# Shaping a nanobody against a bacterial pathogenicity locus protein

The site on this bacterial pathogenicity locus protein mixes hydrophobic side chains with acidic and basic ones, spread across helices and loops. A binder has to cover the greasy patches while finding partners for any polar groups it takes out of water. All structures and binding effects here are computed estimates, and none has been tested by experiment.

Target sequence: MTTESRSADRALRSLQSLPGIGPSLAADLARLGFREPEDLAGQDGLTLFRMLEAHTGLRQDPLVLDAFRCACHSASSLEHDKELIKPWVWARTRPSRMELALM

Starting nanobody: QVQLQESGGGLVQAGGSLRLSCKASGIIIRTFLMTWYRQAPGKERELVALILPGGRTNTVDSVKGRFTISRDNVQNTVYLEMNNLKPEDTAVYYCNANRGNLGLDYWGQGTQVTVSS

Computed backbone of the complex, before any changes:
């Protein structure tokens, strides 16, 4: 077990404390260079979503955008509306495919 | 007025080195997520490296160990040091400054890097 491997394991566990972030998305965030919830403070989910698409070269499931928006909100706020820590709530305000293409 | 000005690109032989600079004006880069992207002809833009406001950096696997991102907060400039360049690194390199919680997203015009074999 290398020092880098132990650091990566800590990042995966730490990131999963964010609402909407399971093992797969935590790994994605870690590959992008995010290691702790506070690294997402001041970020927005659409930026992270587009960074992931640019990193993988693959379009991502819209549910990933919902999860990233939820996680960034949670990381940025000291107080949380009970509804806004639920990733699926963010689908209600998700930009349409056309809006995403224009952005 | 916000501007990001990339420089340092050019033609270099495989195995060579270049250092790209991104000089910012109109913003203080220390508070932004600063990112280098690249785009080769006929391909989609891809992430290369980033530096978070707190100073943590990352580079993608394809350039890890060869490319280093850094930031000089006094000169308000972000760098991409590129070593052991390969033909597949040929692309236009773009600097991006993002502060997503404020809706701020700025792009440079890009600088061409061409690596000949």
């Amino acid at each position: 077990m290398t020092t880098e491997s132990r650091s990566a394991d800590r990042a995966l566990r730490s990131l999963q404390s964010l609402p909407g972030i399971g093992p797969s998305l935590a790994a994605d965030l870690a590959r992008l260079g995010f290691r702790e919830p506070e690294d997402l403070a001041g970020q927005d989910g659409l930026t992270l979503f587009r960074m992931l698409e640019a990193h993988t070269g693959l379009r991502q499931d819209p549910l990933v955008l919902d999860a990233f928006r939820c996680a960034c909100h949670s990381a940025s706020s000291l107080e949380h509306d009970k509804e806004l820590i639920k990733p699926w709530v963010w689908a209600r305000t998700r930009p349409s495919r056309m809006e995403l293409a224009l952005m | 007025q916000v501007q990001l000005q990339e420089s340092g690109g050019g033609l270099v032989q495989a195995g060579g080195s270049l250092r790209l600079s991104c000089k910012a004006s109109g913003i203080i880069i220390r508070t932004f997520l600063m990112t280098w992207y690249r785009q080769a002809p006929g391909k989609e833009r891809e992430l290369v490296a980033l530096i978070l406001p707190g100073g943590r950096t990352n580079t993608v696997d394809s350039v890890k160990g060869r490319f280093t991102i850094s930031r000089d907060n006094v000169q308000n400039t972000v760098y991409l040091e590129m070593n052991n360049l390969k033909p597949e690194d040929t692309a236009v390199y773009y600097c991006n400054a993002n502060r997503g919680n404020l809706g701020l997203d700025y792009w440079g015009q890009g600088t061409q890097v061409t690596v000949s074999s």

Numbering is sequential along each chain, without an antibody scheme. Changes always name binder residues, and each trial is compared with the parent sequence, the best design so far.

## The CDR2 face and CDR3 edge

The first trial is Leu50Arg/Leu52Glu/Asn98Val. Leu50 rests on target Met51, Leu52 lies against target Phe34 and Asp39, and Asn98 hydrogen-bonds to target Thr47. Predicted binding is far weaker, and no reliable pose emerges. Charging two hydrophobic contacts while removing a hydrogen bond is plausibly too costly.

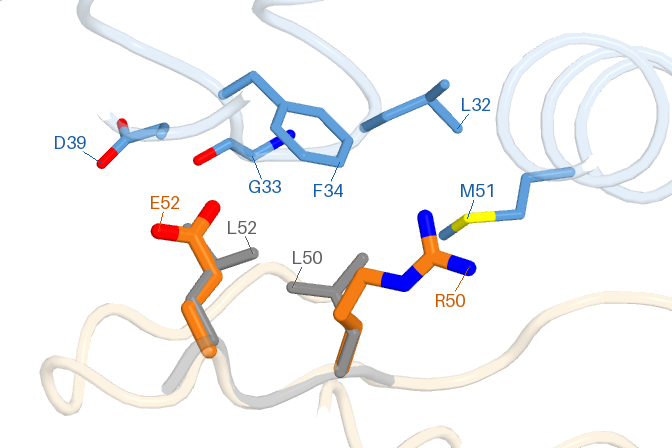
Leu50Arg/Leu52Glu overlaid on the parent pose near target Phe34, Asp39 and Met51, with old side chains gray, new ones orange and target residues blue. The close-ups each come from a single predicted structure, whose polar contacts are dashed; some don't hold up in repeat predictions, and the text doesn't count them.

Pro53Thr/Leu102Tyr alters a proline that grazes target Gln43 and a leucine with no steady partner. It ranks worse. Neither new residue holds a contact, which leaves the drop unexplained.

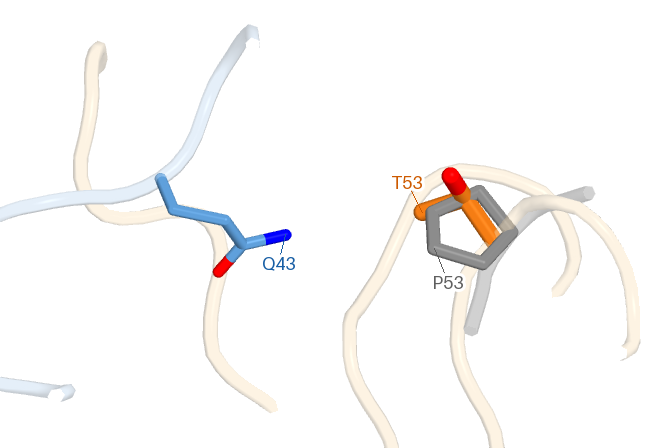
Pro53Thr beside target Gln43.

Leu50Trp/Asn101Glu replaces the leucine on target Met51 and an asparagine whose backbone bonds to target Gly42. The variant is predicted to bind worse. Trp50 adds packing and a backbone hydrogen bond at target Leu32, and Glu101 stays on Gly42. However, binder Leu47, Arg56 and Asn58 lose polar links to target Ala54, Glu36 and Leu32, respectively, which may outweigh the gain.

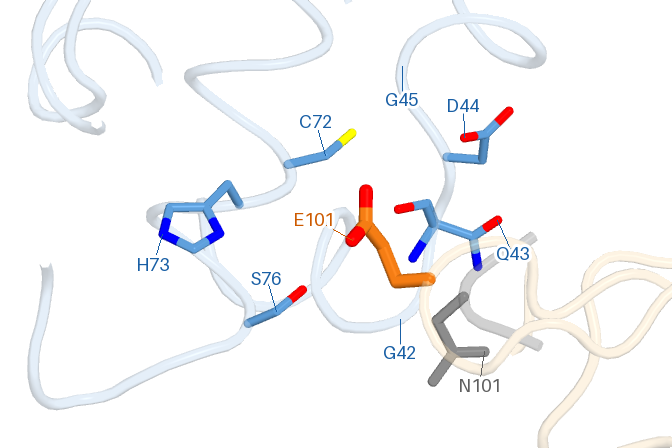
Asn101Glu near target Gly42, Gln43 and Asp44.

In Thr31Gly/Phe32Tyr/Leu52Asn/Asn101Lys, the two CDR1 residues have no steady contacts, while Leu52 covers target Phe34 and Asn101 meets target Gly42. This ranks far worse, without a dependable pose. Losing hydrophobic cover over Phe34 is one possible cause.

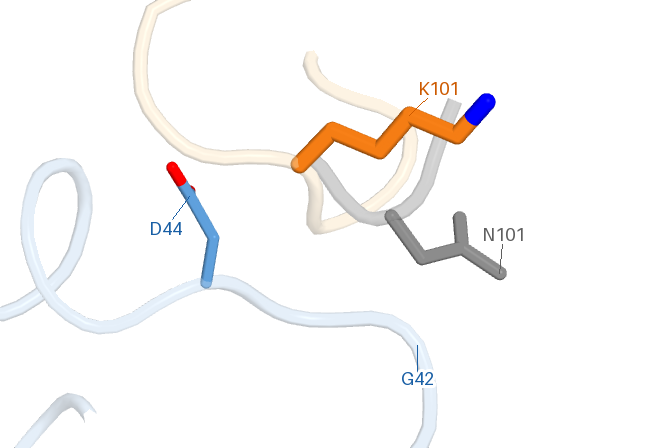
Asn101Lys overlaid on the parent pose by target Gly42 and Asp44.

Next comes Pro53Tyr/Asn58Asp/Gly100Gln. Pro53 and Gly100 only brush the target, whereas Asn58 hydrogen-bonds to the backbone of target Arg31 and Leu32. Predicted binding is much weaker, and the placement is uncertain. Aspartate cannot donate hydrogen bonds as asparagine does, and the larger residues may crowd the interface.

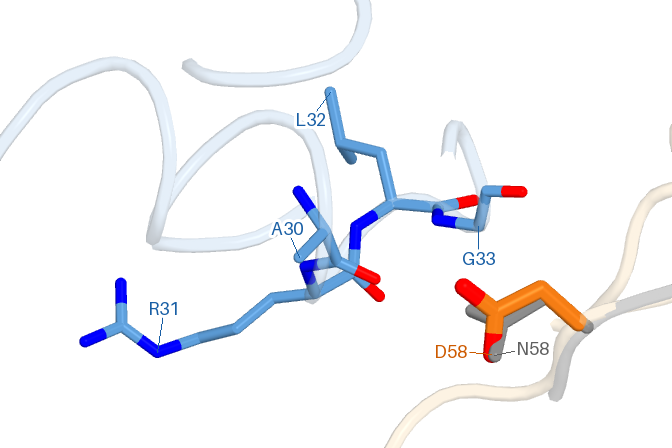
Asn58Asp overlaid on the parent pose near target Arg31, Leu32 and Gly33.

Leu52Val/Pro53Thr/Asn98Leu/Asn101Ser changes the residues facing target Phe34, Gln43, Thr47 and Gly42, respectively. It ranks far worse and yields no trustworthy pose. Valine has less reach, and a leucine side chain cannot hydrogen-bond to Thr47, though no cause is isolated.

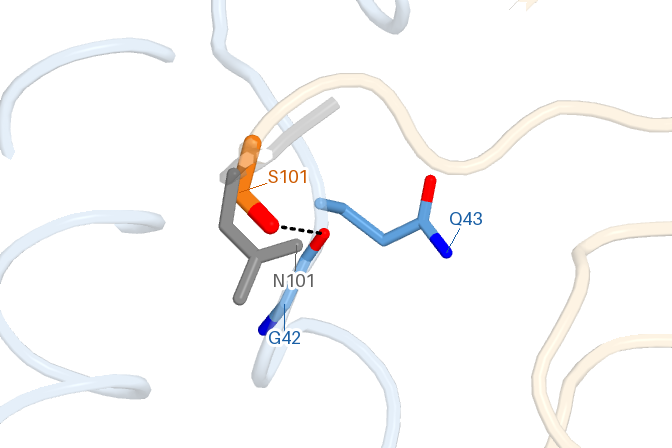
Asn101Ser near target Gly42 and Gln43.

Leu50Trp/Pro53Thr revisits the leucine on target Met51 and the proline skimming target Gln43. The pair is predicted to bind better and becomes the parent sequence. Trp50 spans target Leu32, Met51 and His55 and bonds to the Leu32 backbone, a role binder Asn58 gives up. Thr53 has no steady partner, so the indole is the likelier contributor, although its earlier pairing shows that context matters.

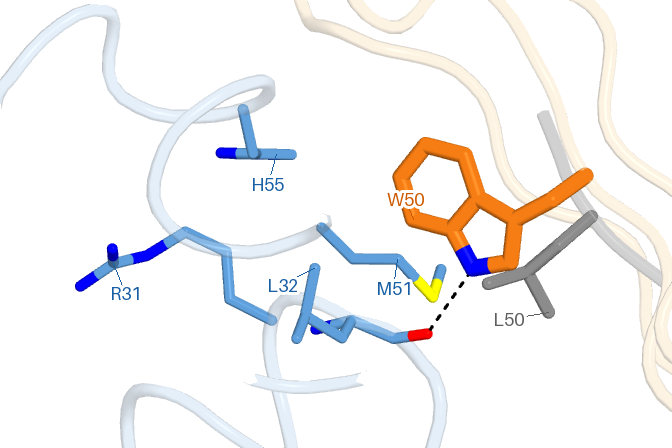
Leu50Trp among target Arg31, Leu32, Met51 and His55.

## The charged rim and neighboring loops

In Gly54Arg/Asn101Glu/Leu104Glu, only Asn101 starts with a steady contact, at target Gly42. Predicted binding is stronger, and all three changes carry forward. Arg54 forms salt bridges with target Glu36 and Asp39, while Glu101 now pairs with target Arg69 and lies against Trp90. Glu104 finds no partner. Matching charges on both flanks probably accounts for the gain.

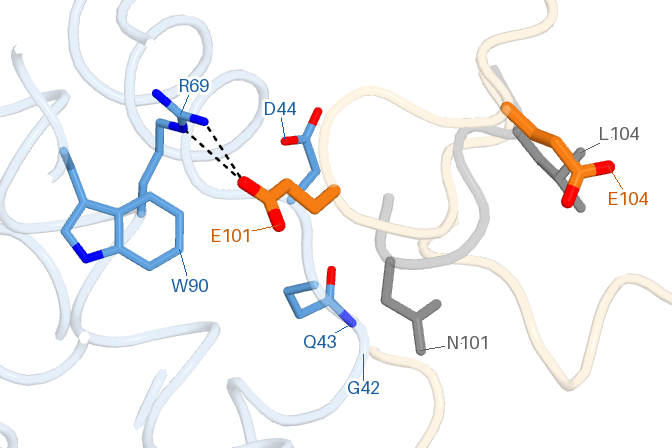
Asn101Glu/Leu104Glu near target Asp44, Arg69 and Trp90.

Trp50Leu/Asp105Asn removes the indole from target Leu32 and Met51 and neutralizes an aspartate with no stable contact. The design ranks far worse. Leu50 reaches only Met51, and although binder Asn58 regains its bond to Leu32, that apparently cannot replace the ring.

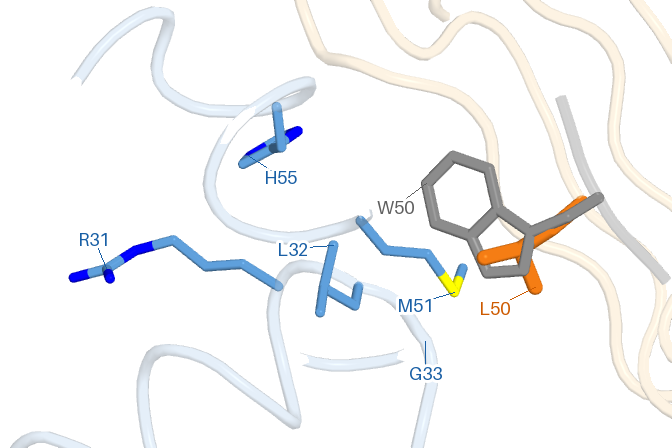
Trp50Leu near target Leu32, Met51 and His55.

Ile28Thr/Ile29Val/Thr31Lys/Phe32Tyr rewrites CDR1 residues that have no steady hold on the target. It ranks better and is kept. The replacements make no lasting contacts either, so the interface offers no explanation.

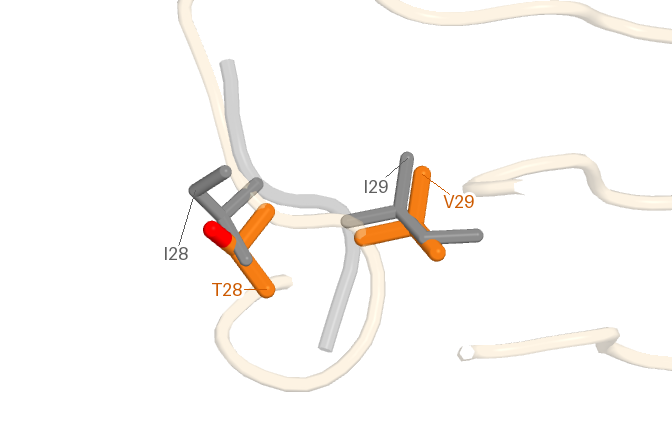
Ile28Thr/Ile29Val, with no target residue near enough to draw.

Arg56Gln/Leu102Gln follows. Arg56 bonds to the backbone of target Gly33 and lies against Arg35 despite their like charges; Leu102 by now packs against target Leu46 and bonds through its backbone to Asp44. Predicted binding is far weaker. Gln56 hydrogen-bonds to target Asp39, but Gln102 disengages and binder Glu101 loses target Arg69. The leucine may be needed to seat CDR3.

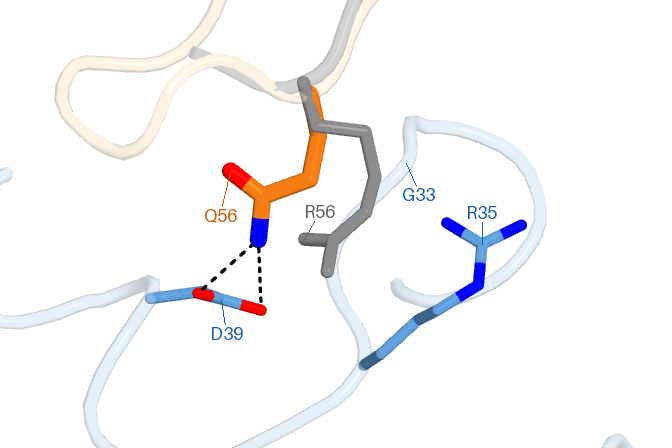
Arg56Gln near target Gly33, Arg35 and Asp39.

Thr57Ala/Glu101Asp trims a threonine without steady contacts and the glutamate on target Arg69 and Trp90. This is predicted to bind better, giving a new parent sequence. Asp101 keeps the salt bridge despite approaching target Asp44, and binder Leu102 gains packing on Arg69. The shorter acid may draw the loop closer, though Ala57, still without a partner, could contribute indirectly.

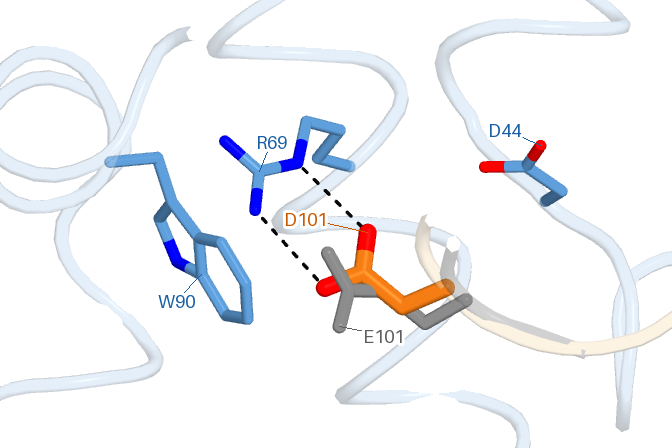
Glu101Asp among target Asp44, Arg69 and Trp90.

## The CDR3 contacts and their CDR2 neighbors

Leu52Ile/Asn98Arg/Gly100Asp/Leu102Phe alters the packing on target Phe34, the hydrogen bonds to target Thr47 and Gly42, and the leucine against target Leu46, Arg69 and Pro95. It ranks far worse. Ile52 and Asp100 preserve their contacts, but Arg98 loses the Thr47 bond and Phe102 has no steady partner, making those two the likelier culprits.

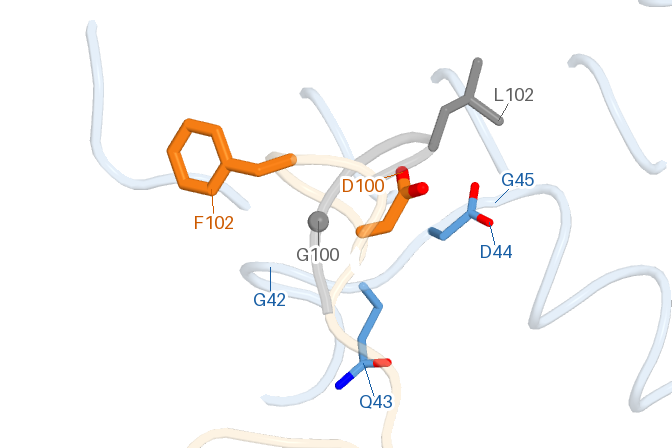
Leu102Phe/Gly100Asp near target Gly42, Gln43 and Asp44, with the parent overlaid on the new pose.

In Thr53Asp/Arg54Leu/Arg56Ile/Leu102Ser, Thr53 only grazes target Gln43, the arginines engage the target stretch from Gly33 to Asp39, and Leu102 sits by target Leu46. The variant is predicted to bind much worse, with no credible pose. Both flanks probably suffer, one losing salt bridges and the other hydrophobic packing.

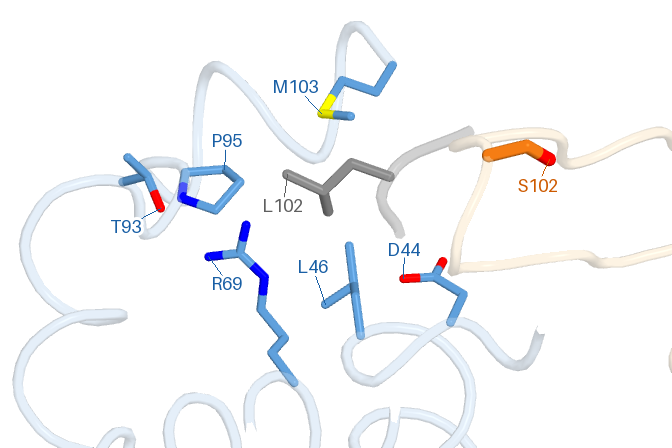
Leu102Ser overlaid on the parent pose near target Leu46, Arg69, Pro95 and Met103.

Asn98Ser, made alone, shortens the residue bonded to target Thr47. Predicted binding is stronger, and the serine stays. It preserves the bond and packing, while binder Leu33 gains target Gln43 and binder Arg56 pairs with target Asp39. A smaller polar side chain may let the surfaces settle together.

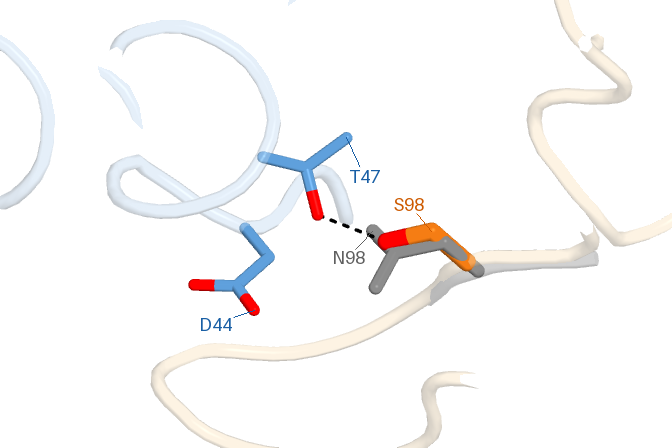
Asn98Ser beside target Asp44 and Thr47.

Leu52Met/Asp101Ser/Leu102Phe/Asp105Ser changes the contacts with target Phe34, Arg69 and Leu46, plus an aspartate brushing target Arg50. It ranks far worse. Met52 keeps its partners and adds target Gly33, but the other three have no steady contact. Losing the salt bridge and leucine packing together probably releases CDR3.

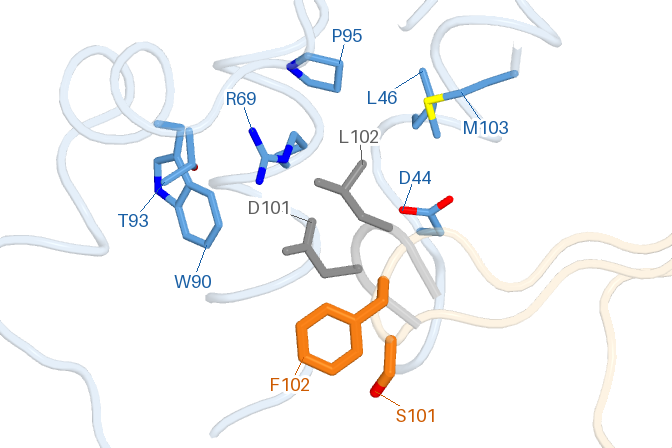
Leu102Phe/Asp101Ser near target Leu46, Arg69, Trp90 and Pro95.

Asn58Thr/Leu102Gly replaces an asparagine now only skimming target Leu32 and Gly33, and the leucine nestled among target Leu46, Arg69, Pro95 and Met103. Predicted binding is much weaker. Thr58 remains peripheral, whereas Gly102 disengages and binder Asp101 loses Arg69, again suggesting that the leucine steadies its neighbor.

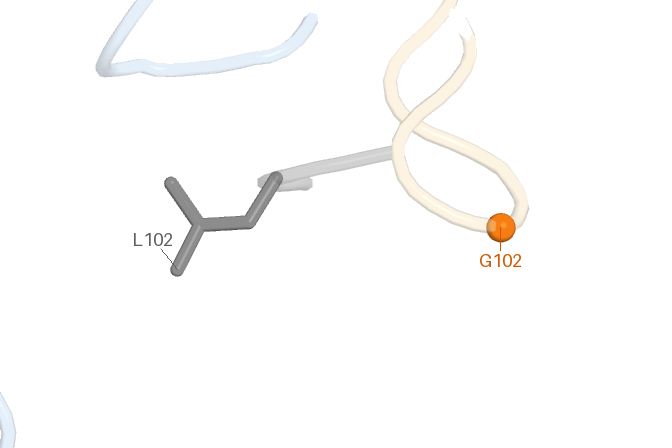
Leu102Gly with the parent overlaid on the new pose and no target residue near enough to draw.

Tyr32Phe/Trp50Leu/Ser98Asn restores starting residues in place of a tyrosine without steady contacts, the indole on target Leu32 and Met51, and the serine on target Thr47. It ranks far worse. Asn98 still bonds to Thr47, but Leu50 misses Leu32, and binder Gly100 and Asp101 lose their bonds to target Gly42 and Arg69. The central residues may help position CDR3.

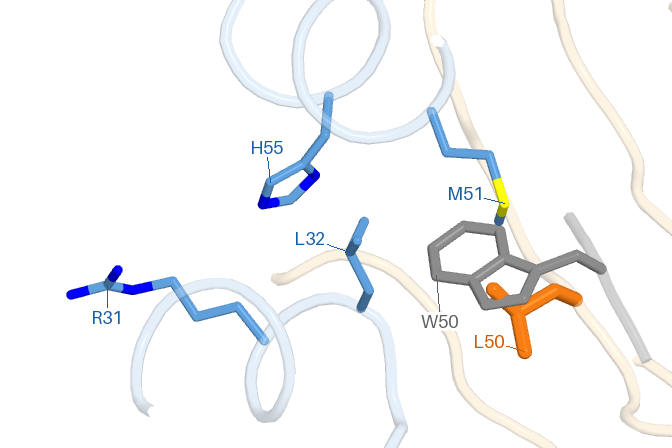
Trp50Leu beside target Arg31, Leu32, Met51 and His55.

## The assembled interface

The best design is the parent sequence established by Asn98Ser. It ranks far better than the start, and its modeled interface is confident.

Final sequence: QVQLQESGGGLVQAGGSLRLSCKASGITVRKYLMTWYRQAPGKERELVAWILTRGRANTVDSVKGRFTISRDNVQNTVYLEMNNLKPEDTAVYYCNASRGDLGEDYWGQGTQVTVSS

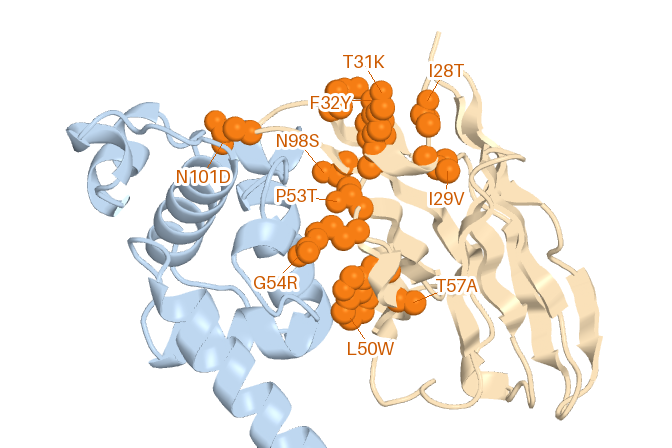
The final complex, with the target pale blue, the binder pale orange and side chains that differ from the start as orange spheres.

The predictions favor a hydrophobic center, with binder Trp50 covering target Leu32 and Met51, framework Leu47 against target Met51, Ala54 and His55, and an aliphatic residue such as Leu52 on target Phe34. Beside it, binder Arg54 and Arg56 supply positive charge for the acidic patch of target Glu36 and Asp39.

In CDR3, they favor a small hydrogen-bonding residue at 98 for target Thr47, a backbone bond from Gly100 to target Gly42, a short acid at 101 for target Arg69, and leucine at 102 against target Leu46 and Pro95. They argue against charging the hydrophobic center, shrinking Trp50, giving up the Thr47 bond, or making position 102 polar, tiny or aromatic. Only Asn98Ser was tested alone, so the other preferences are inferred from combined changes.